# Fitting a nanobody to a helical face of protoporphyrinogen oxidase

How do you grip a surface where charged and greasy groups sit side by side? Covering a hydrophobic patch is usually favorable, but covering the carboxylate next door strips away its water, and something has to pay for that. This is the problem posed by a mostly helical site on our target, protoporphyrinogen oxidase.

Here is the target: MSTIYIPYGTTEGQTAKIAEFIADVVQAHGHQATAADIKDAGDVIPEGCDAVLVGASVHVGKHEKYVGDFVRKNRETLERLPSALFSVSMAAHGDTESAEGYVEKFEEETGWRPAQVGLFSGAIPYTHYGFVKRLIMKRIASSQGSTDTDTSRDYVYTEWDGVKQFAEDFLAKL

And here is our starting nanobody: QVQLVESGGGLVQAEGSLRLSCLVSGDVSGISIIGWYRQAPGKQREFVARIYDGPYLLYADSVRGRFTISKDNSKKTLYLQMGSLQPEDTAVYYCRLLDGGPYWGQGTQVTVSS

Co-folded model of the target and the binder:
Amino acid sequence: MSTIYIPYGTTEGQTAKIAEFIADVVQAHGHQATAADIKDAGDVIPEGCDAVLVGASVHVGKHEKYVGDFVRKNRETLERLPSALFSVSMAAHGDTESAEGYVEKFEEETGWRPAQVGLFSGAIPYTHYGFVKRLIMKRIASSQGSTDTDTSRDYVYTEWDGVKQFAEDFLAKL
Amino acid sequence: QVQLVESGGGLVQAEGSLRLSCLVSGDVSGISIIGWYRQAPGKQREFVARIYDGPYLLYADSVRGRFTISKDNSKKTLYLQMGSLQPEDTAVYYCRLLDGGPYWGQGTQVTVSS
Repeated sequence: MSTIYIPYGTTEGQTAKIAEFIADVVQAHGHQATAADIKDAGDVIPEGCDAVLVGASVHVGKHEKYVGDFVRKNRETLERLPSALFSVSMAAHGDTESAEGYVEKFEEETGWRPAQVGLFSGAIPYTHYGFVKRLIMKRIASSQGSTDTDTSRDYVYTEWDGVKQFAEDFLAKL
Repeated sequence: QVQLVESGGGLVQAEGSLRLSCLVSGDVSGISIIGWYRQAPGKQREFVARIYDGPYLLYADSVRGRFTISKDNSKKTLYLQMGSLQPEDTAVYYCRLLDGGPYWGQGTQVTVSS
């Protein structure tokens, strides 16, 4: 039995959902897990953790600054413990090179190179957007080649089987 | 405000079955991510099963093949069909809704006798 800490940052909420799913996968395998929004739980990894899975989302080509700050503050712990990053971006859906590039930039800026990286797609919850944001996000999706542009509905691109496999692969290496 | 009310717990003999219900009431944004957790005496609360968007179902290894999670959106109700029950399934079972939350129910006791 291991204790896994899953600190995350989120802009649109999908990273939080993925973090909770990973926590559930960890618990389904008989381990302990806590998913925590860094904004709420603070910027220090609790004592007694056996492994750490850091989650972040990409907004305007960069991961959240407060996740980068968390990683820098906890770098020694993250390098000592088994650790991984999961990166949530729209680029992970159909533009893997950009998604990898965002992670490389994050690694350079923080000085942390996790042994395992997951690249996951988010969602476009159009029905939660105001009019202006719907138009902006529709234009962005179209420019990336997506035909999922009906703004009267939400689009969920997260492939949960892939998220599950990432978590299971991480657990197998503990 | 949002309330979750579990029901269907009780005493059952080993190898028996129970069906738990969780009624979601109040002004909810959705019931797309909702599941079951349990806590046995002297133990930490543990994951049992959860539904995710898409929909996607996830089960703890200890209950896979014996328990079935489902929901009825029109009734705002989550279900857990529990079969082949064993004494180690004895716990308080909690409903948890993530949409707009997290929210927790008060729990329902399940006791499996040998």

Every structure and binding outcome I describe comes from computation, and none has been measured. Residues are numbered sequentially along each chain, without an antibody numbering scheme. Each step mutates the best design so far, which I call the parent sequence.

Let's get our bearings. One target helix presents K17, E20, F21, D24, V25, Q27 and A28, with W160, D161 and K164 alongside on another. The binder meets them with its CDR loops and part of its framework.

## CDR3 and the middle of CDR2

We begin in the binder's CDR3 with L98Y, and per the model, binding moves sharply upward. The leucine only grazes target E20, whereas the tyrosine lies against target K17. Lysine has a long hydrocarbon stem beneath its charge, and an aromatic ring plausibly makes good use of it. L98Y joins the parent sequence.

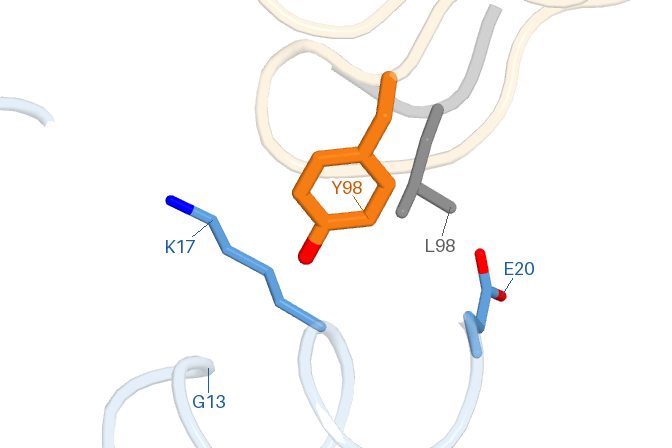
L98Y is shown with target G13, K17 and E20, with the old side chain in gray, the new one in orange and target residues in blue. In every panel, a dashed line is a polar contact in that particular model; the text follows the consensus of the predictions, so the two can differ.

The next step is Y52M+D53Y in CDR2, and its predicted outcome for engagement of the target is a large loss. In the parent, binder Y52 rests against target F21 and W160 and hydrogen bonds to D24, while binder D53 has a backbone hydrogen bond with W160. The mutant cannot be placed reliably on the target, so we have no new contacts to read and cannot divide the blame between the mutations. We keep neither.

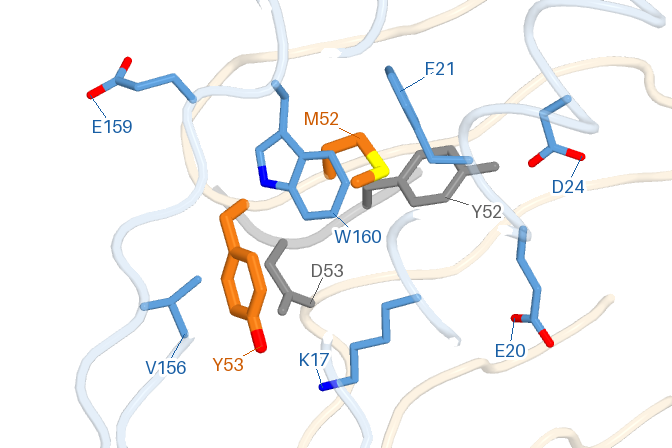
Y52M+D53Y is shown with target residues including K17, F21, D24 and W160.

## Around CDR1 and the edge of CDR2

With I33N in CDR1, the binder's predicted affinity falls. The isoleucine leans on target K17, and the asparagine finds no lasting partner. Binder Y98 also loses K17, and binder R50 and R96 lose their salt bridges to target E20. In this parent, the mutation seems to unsettle its neighborhood, and we leave it behind.

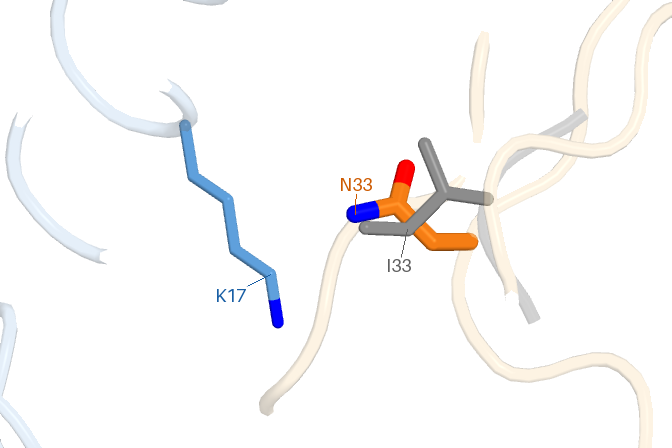
I33N is shown with target K17.

Evaluating P55D in CDR2 suggests better binding. Neither proline nor aspartate holds a contact with the target here, so the contacts don't explain the gain. Replacing a proline frees the backbone and might let the loop settle differently, but that is conjecture. P55D goes into the parent sequence.

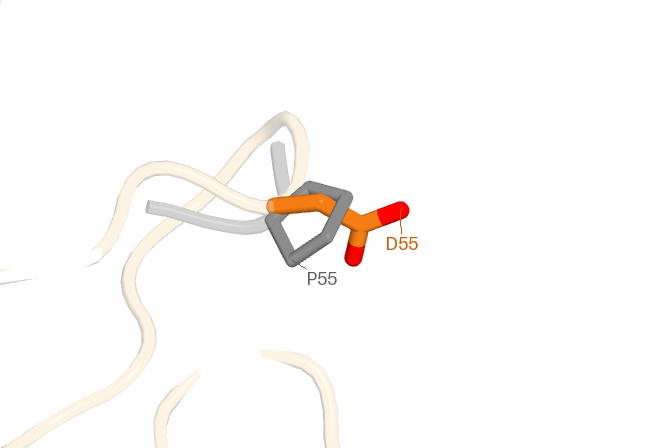
P55D is shown with no target residue near enough to draw.

Now take I33N+G101R, in CDR1 and CDR3, after which modelled binding moves upward. Binder N33 only brushes target K17, where isoleucine sits firmly, and position 101 has no persistent contact as glycine or arginine. The gains appear elsewhere: binder D53 forms a salt bridge with target K17, and binder Y52 settles against target D24.

Remember that I33N alone is predicted to hurt in the earlier parent. Here it has both G101R and P55D for company, so we cannot assign the reversal to one mutation. Perhaps this combination leaves K17 freer to pair with D53. We carry I33N+G101R forward together.

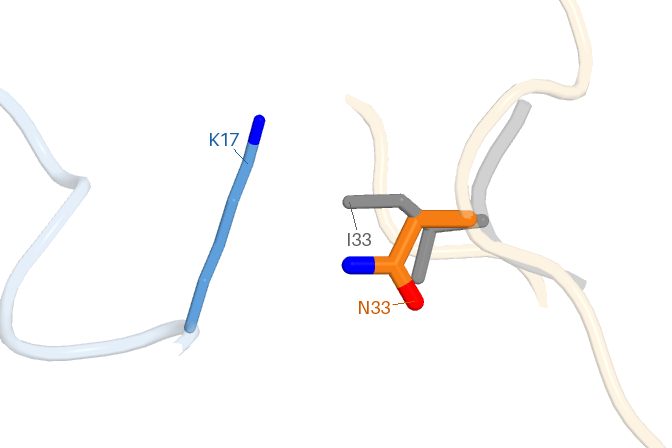
I33N, from the I33N+G101R step, is shown with target K17.

For S29A, also in CDR1, the computed outcome is essentially no change. Neither side chain keeps hold of the target, so the serine hydroxyl apparently has little to do at the interface. The parent retains S29.

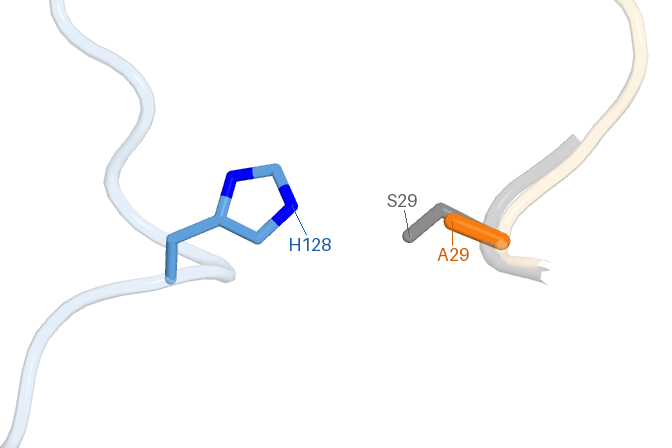
S29A is shown with target H128.

## CDR2 beside the target's F21 and W160

With Y52V, the expected affinity falls steeply. Valine still reaches target F21 and W160, but it gives up the tyrosine's packing and hydrogen bond with D24. The neighbors shift too. Binder R50 moves against target D24 and loses its salt bridge to E20. Binder D53 loses its salt bridge to K17 and trades its backbone hydrogen bond with W160 for packing and a different hydrogen bond there.

My reading is that tyrosine answers our opening problem, with a ring for the aromatic patch and a hydroxyl for the carboxylate. Valine supplies only hydrocarbon. Y52 stays.

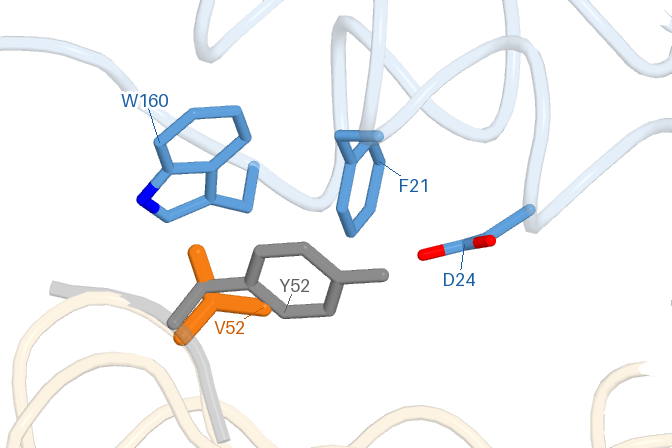
Y52V is shown with target F21, D24 and W160.

Next door, modelling D53L suggests much poorer binding. Leucine preserves the aspartate's contact with target V156 and the backbone hydrogen bond with W160, but it cannot form the salt bridge to K17. Binder Y37 also loses its packing against target D24. Since leucine and aspartate branch in much the same way, the missing charge is the likely cost. The parent keeps D53.

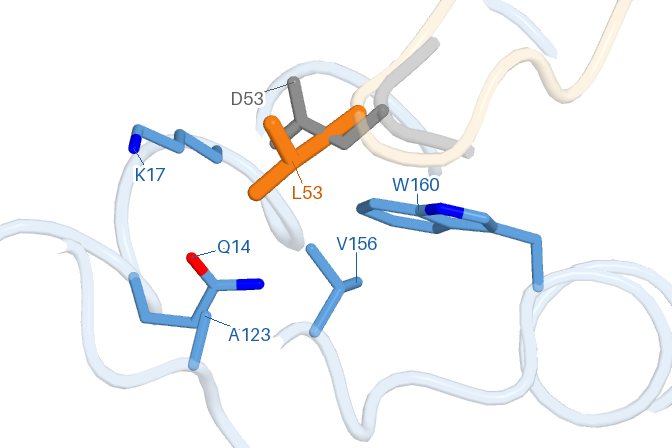
D53L is shown with target Q14, K17, A123, V156 and W160.

After Y52I, per the model, binding moves far downward relative to the parent. Isoleucine, like valine, meets target F21 and W160 and leaves D24 unattended. Again binder R50 parts from target E20, and binder D53 rearranges against W160.

This time, though, the salt bridge from binder D53 to target K17 survives, so its loss isn't needed for a large drop. The comparison points back to the tyrosine itself, although these mutations cannot separate its ring from its hydroxyl. We discard Y52I.

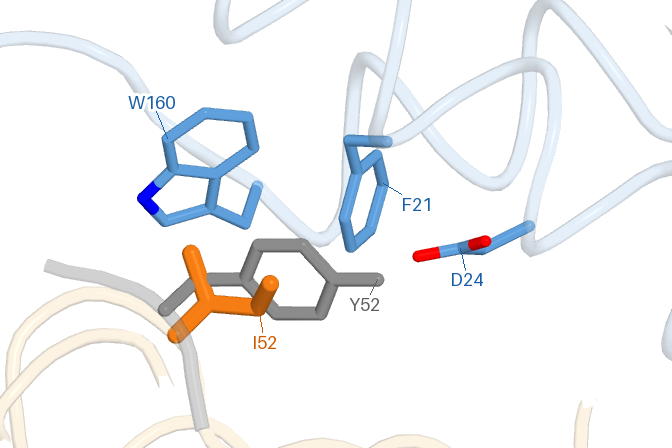
Y52I is shown with target F21, D24 and W160.

## Near the target's H128, A28 and E20

Over in CDR3, the predicted outcome of D99A is no real change. The aspartate skims target H128, and the alanine has no regular partner. A glancing contact like that probably offers little that water doesn't already give a carboxylate. The parent sequence is unaltered.

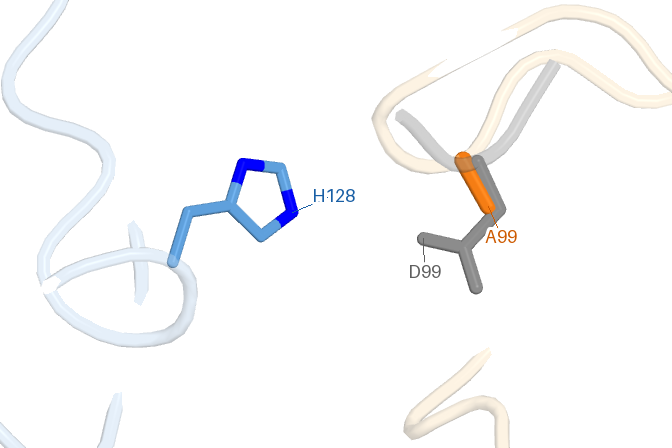
D99A is shown with target H128.

With Y59F in CDR2, computed affinity stays about where it is. Either ring makes only faint contact with target A28. Removing the hydroxyl breaks no hydrogen bond to the target, which may be why it goes unnoticed. We stay with Y59.

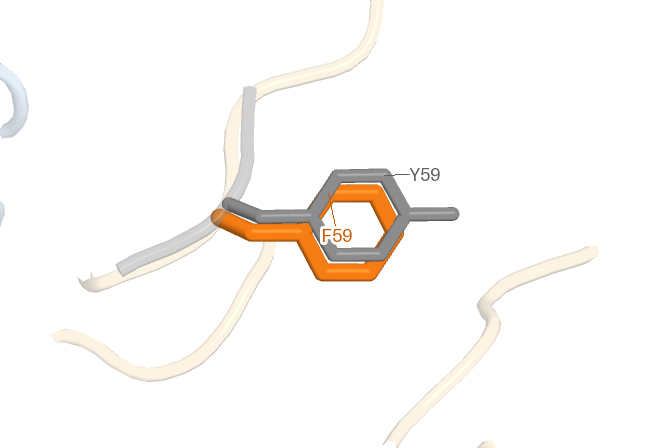
Y59F is shown with no target residue within drawing range.

Evaluating R50M, also in CDR2, suggests roughly unchanged binding. The arginine forms salt bridges with target E20 and D24, while methionine scarcely reaches D24. In the framework, binder Q44 gains a hydrogen bond to target Q32, and binder Y37 loses its packing against D24.

How can salt bridges be so cheap to lose? The new hydrogen bond may compensate, or these ion pairs may earn little more than it costs to pull their charges out of water. With no gain on offer, R50 remains.

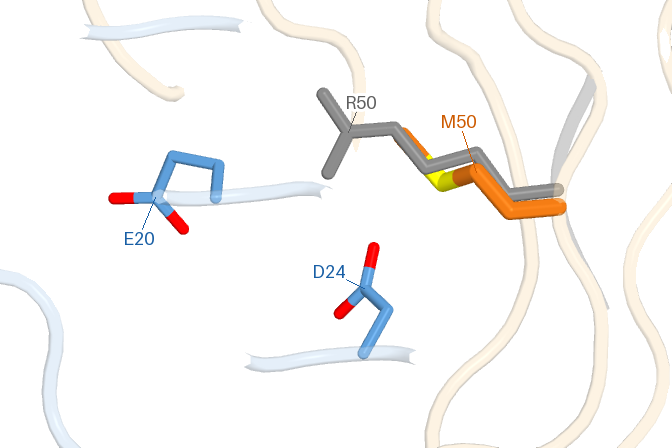
R50M is shown with target E20 and D24.

After Y59D+R96D, spanning CDR2 and CDR3, modelled binding moves neither up nor down to speak of. Binder position 59 still just grazes target A28. Position 96 loses its salt bridge to target E20 and finds nothing in its place, and binder R50 loses its bridges to E20 and D24 as well.

You might expect a penalty for reversing a charge near an acidic surface. The mutations could be offsetting each other, but together with R50M, this step suggests that the arginine bridges add little net stability. Neither mutation is adopted.

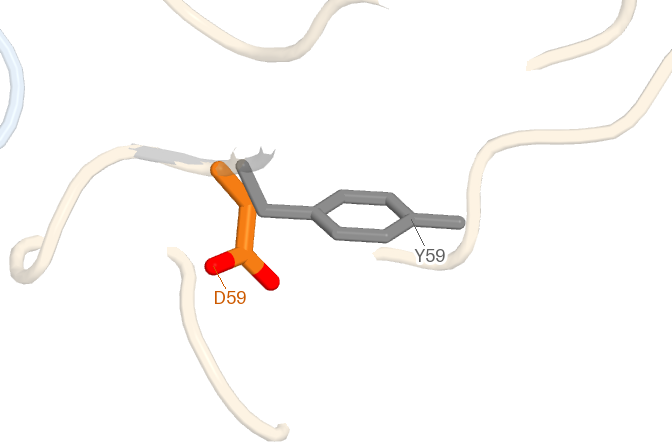
Y59D, from the Y59D+R96D step, is shown with no target residue close enough to draw.

## CDR2 across the target's helices

For L58Y, the predicted outcome for engagement is a loss. The leucine nestles among target D24, V25 and K164. Tyrosine keeps V25 and K164, lets go of D24, and reaches F21 and A28. Elsewhere, binder D53 gains packing with target K17, but binder Y52 loses its packing with D24, and the main-chain hydrogen bond between binder D61 and target A28 disappears.

The larger ring probably wedges this part of the interface out of position, so that its new contacts come at its neighbors' expense. We keep L58.

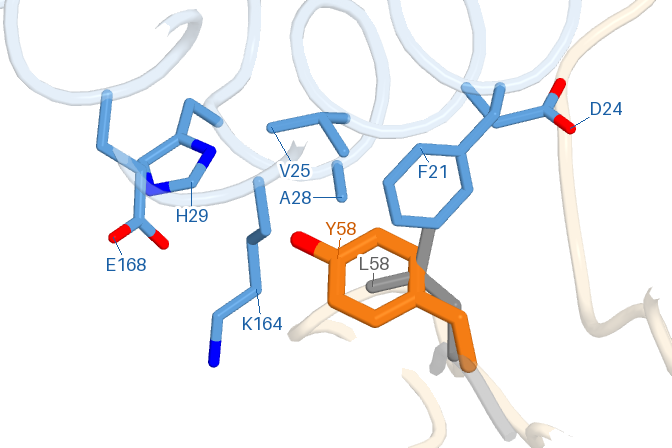
L58Y is shown with target residues including F21, D24, V25, A28 and K164.

With D53M, predicted affinity falls a long way. Methionine maintains the contact with target V156 and the backbone hydrogen bond with W160. The salt bridge to K17 goes, and no other contact changes. A flexible hydrophobic side chain thus fares much like the branched leucine, which strengthens the inference that this position needs its carboxylate. D53 stays.

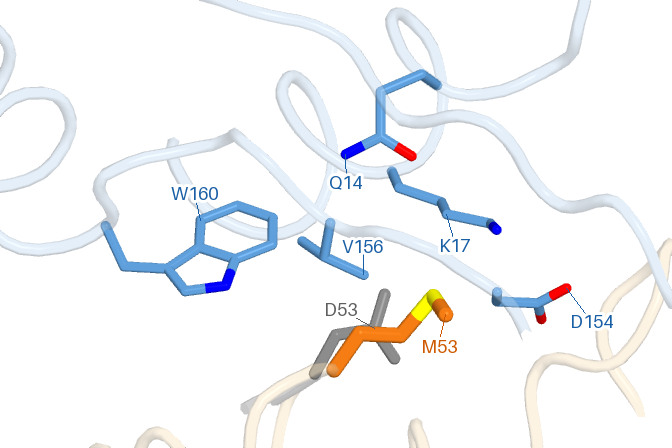
D53M is shown with target Q14, K17, D154, V156 and W160.

## The interface as a whole

The best design overall carries I33N+P55D+L98Y+G101R. It is predicted to bind far better than our starting nanobody, and its interface is modelled with confidence.

Here is its sequence: QVQLVESGGGLVQAEGSLRLSCLVSGDVSGISNIGWYRQAPGKQREFVARIYDGDYLLYADSVRGRFTISKDNSKKTLYLQMGSLQPEDTAVYYCRLYDGRPYWGQGTQVTVSS

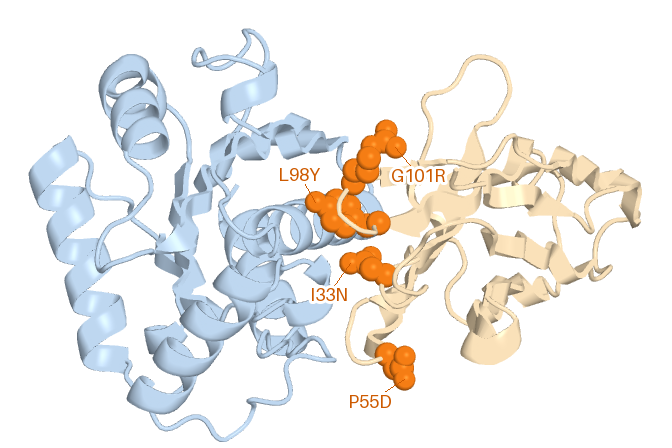
The final complex is shown with the target in pale blue, the binder in pale orange and side chains that differ from the start as orange spheres.

So what does this target want from a binder? The predictions favor an interface built on CDR2. They favor tyrosine at binder position 52, spanning target F21, W160 and D24, and aspartate at 53, paired with target K17. They prefer leucine to tyrosine at 58, and tyrosine to leucine at 98 in CDR3, where the ring lies along K17. They also favor D55, and N33 together with R101, for reasons that their direct contacts leave open.

Binder Y37, F47, Y56 and D61 contact the target too, though no step tests them. Positions 29, 59 and 99 tolerate the mutations tried, and so do 50 and 96, despite their salt bridges.

On these predictions, avoid small aliphatic side chains at 52, hydrophobic replacements at 53, a bulky ring at 58, and asparagine at 33 without its accompanying mutations. Aim for a binder that covers the target's aromatic patch while giving D24 a hydrogen bond and K17 both a ring and a countercharge.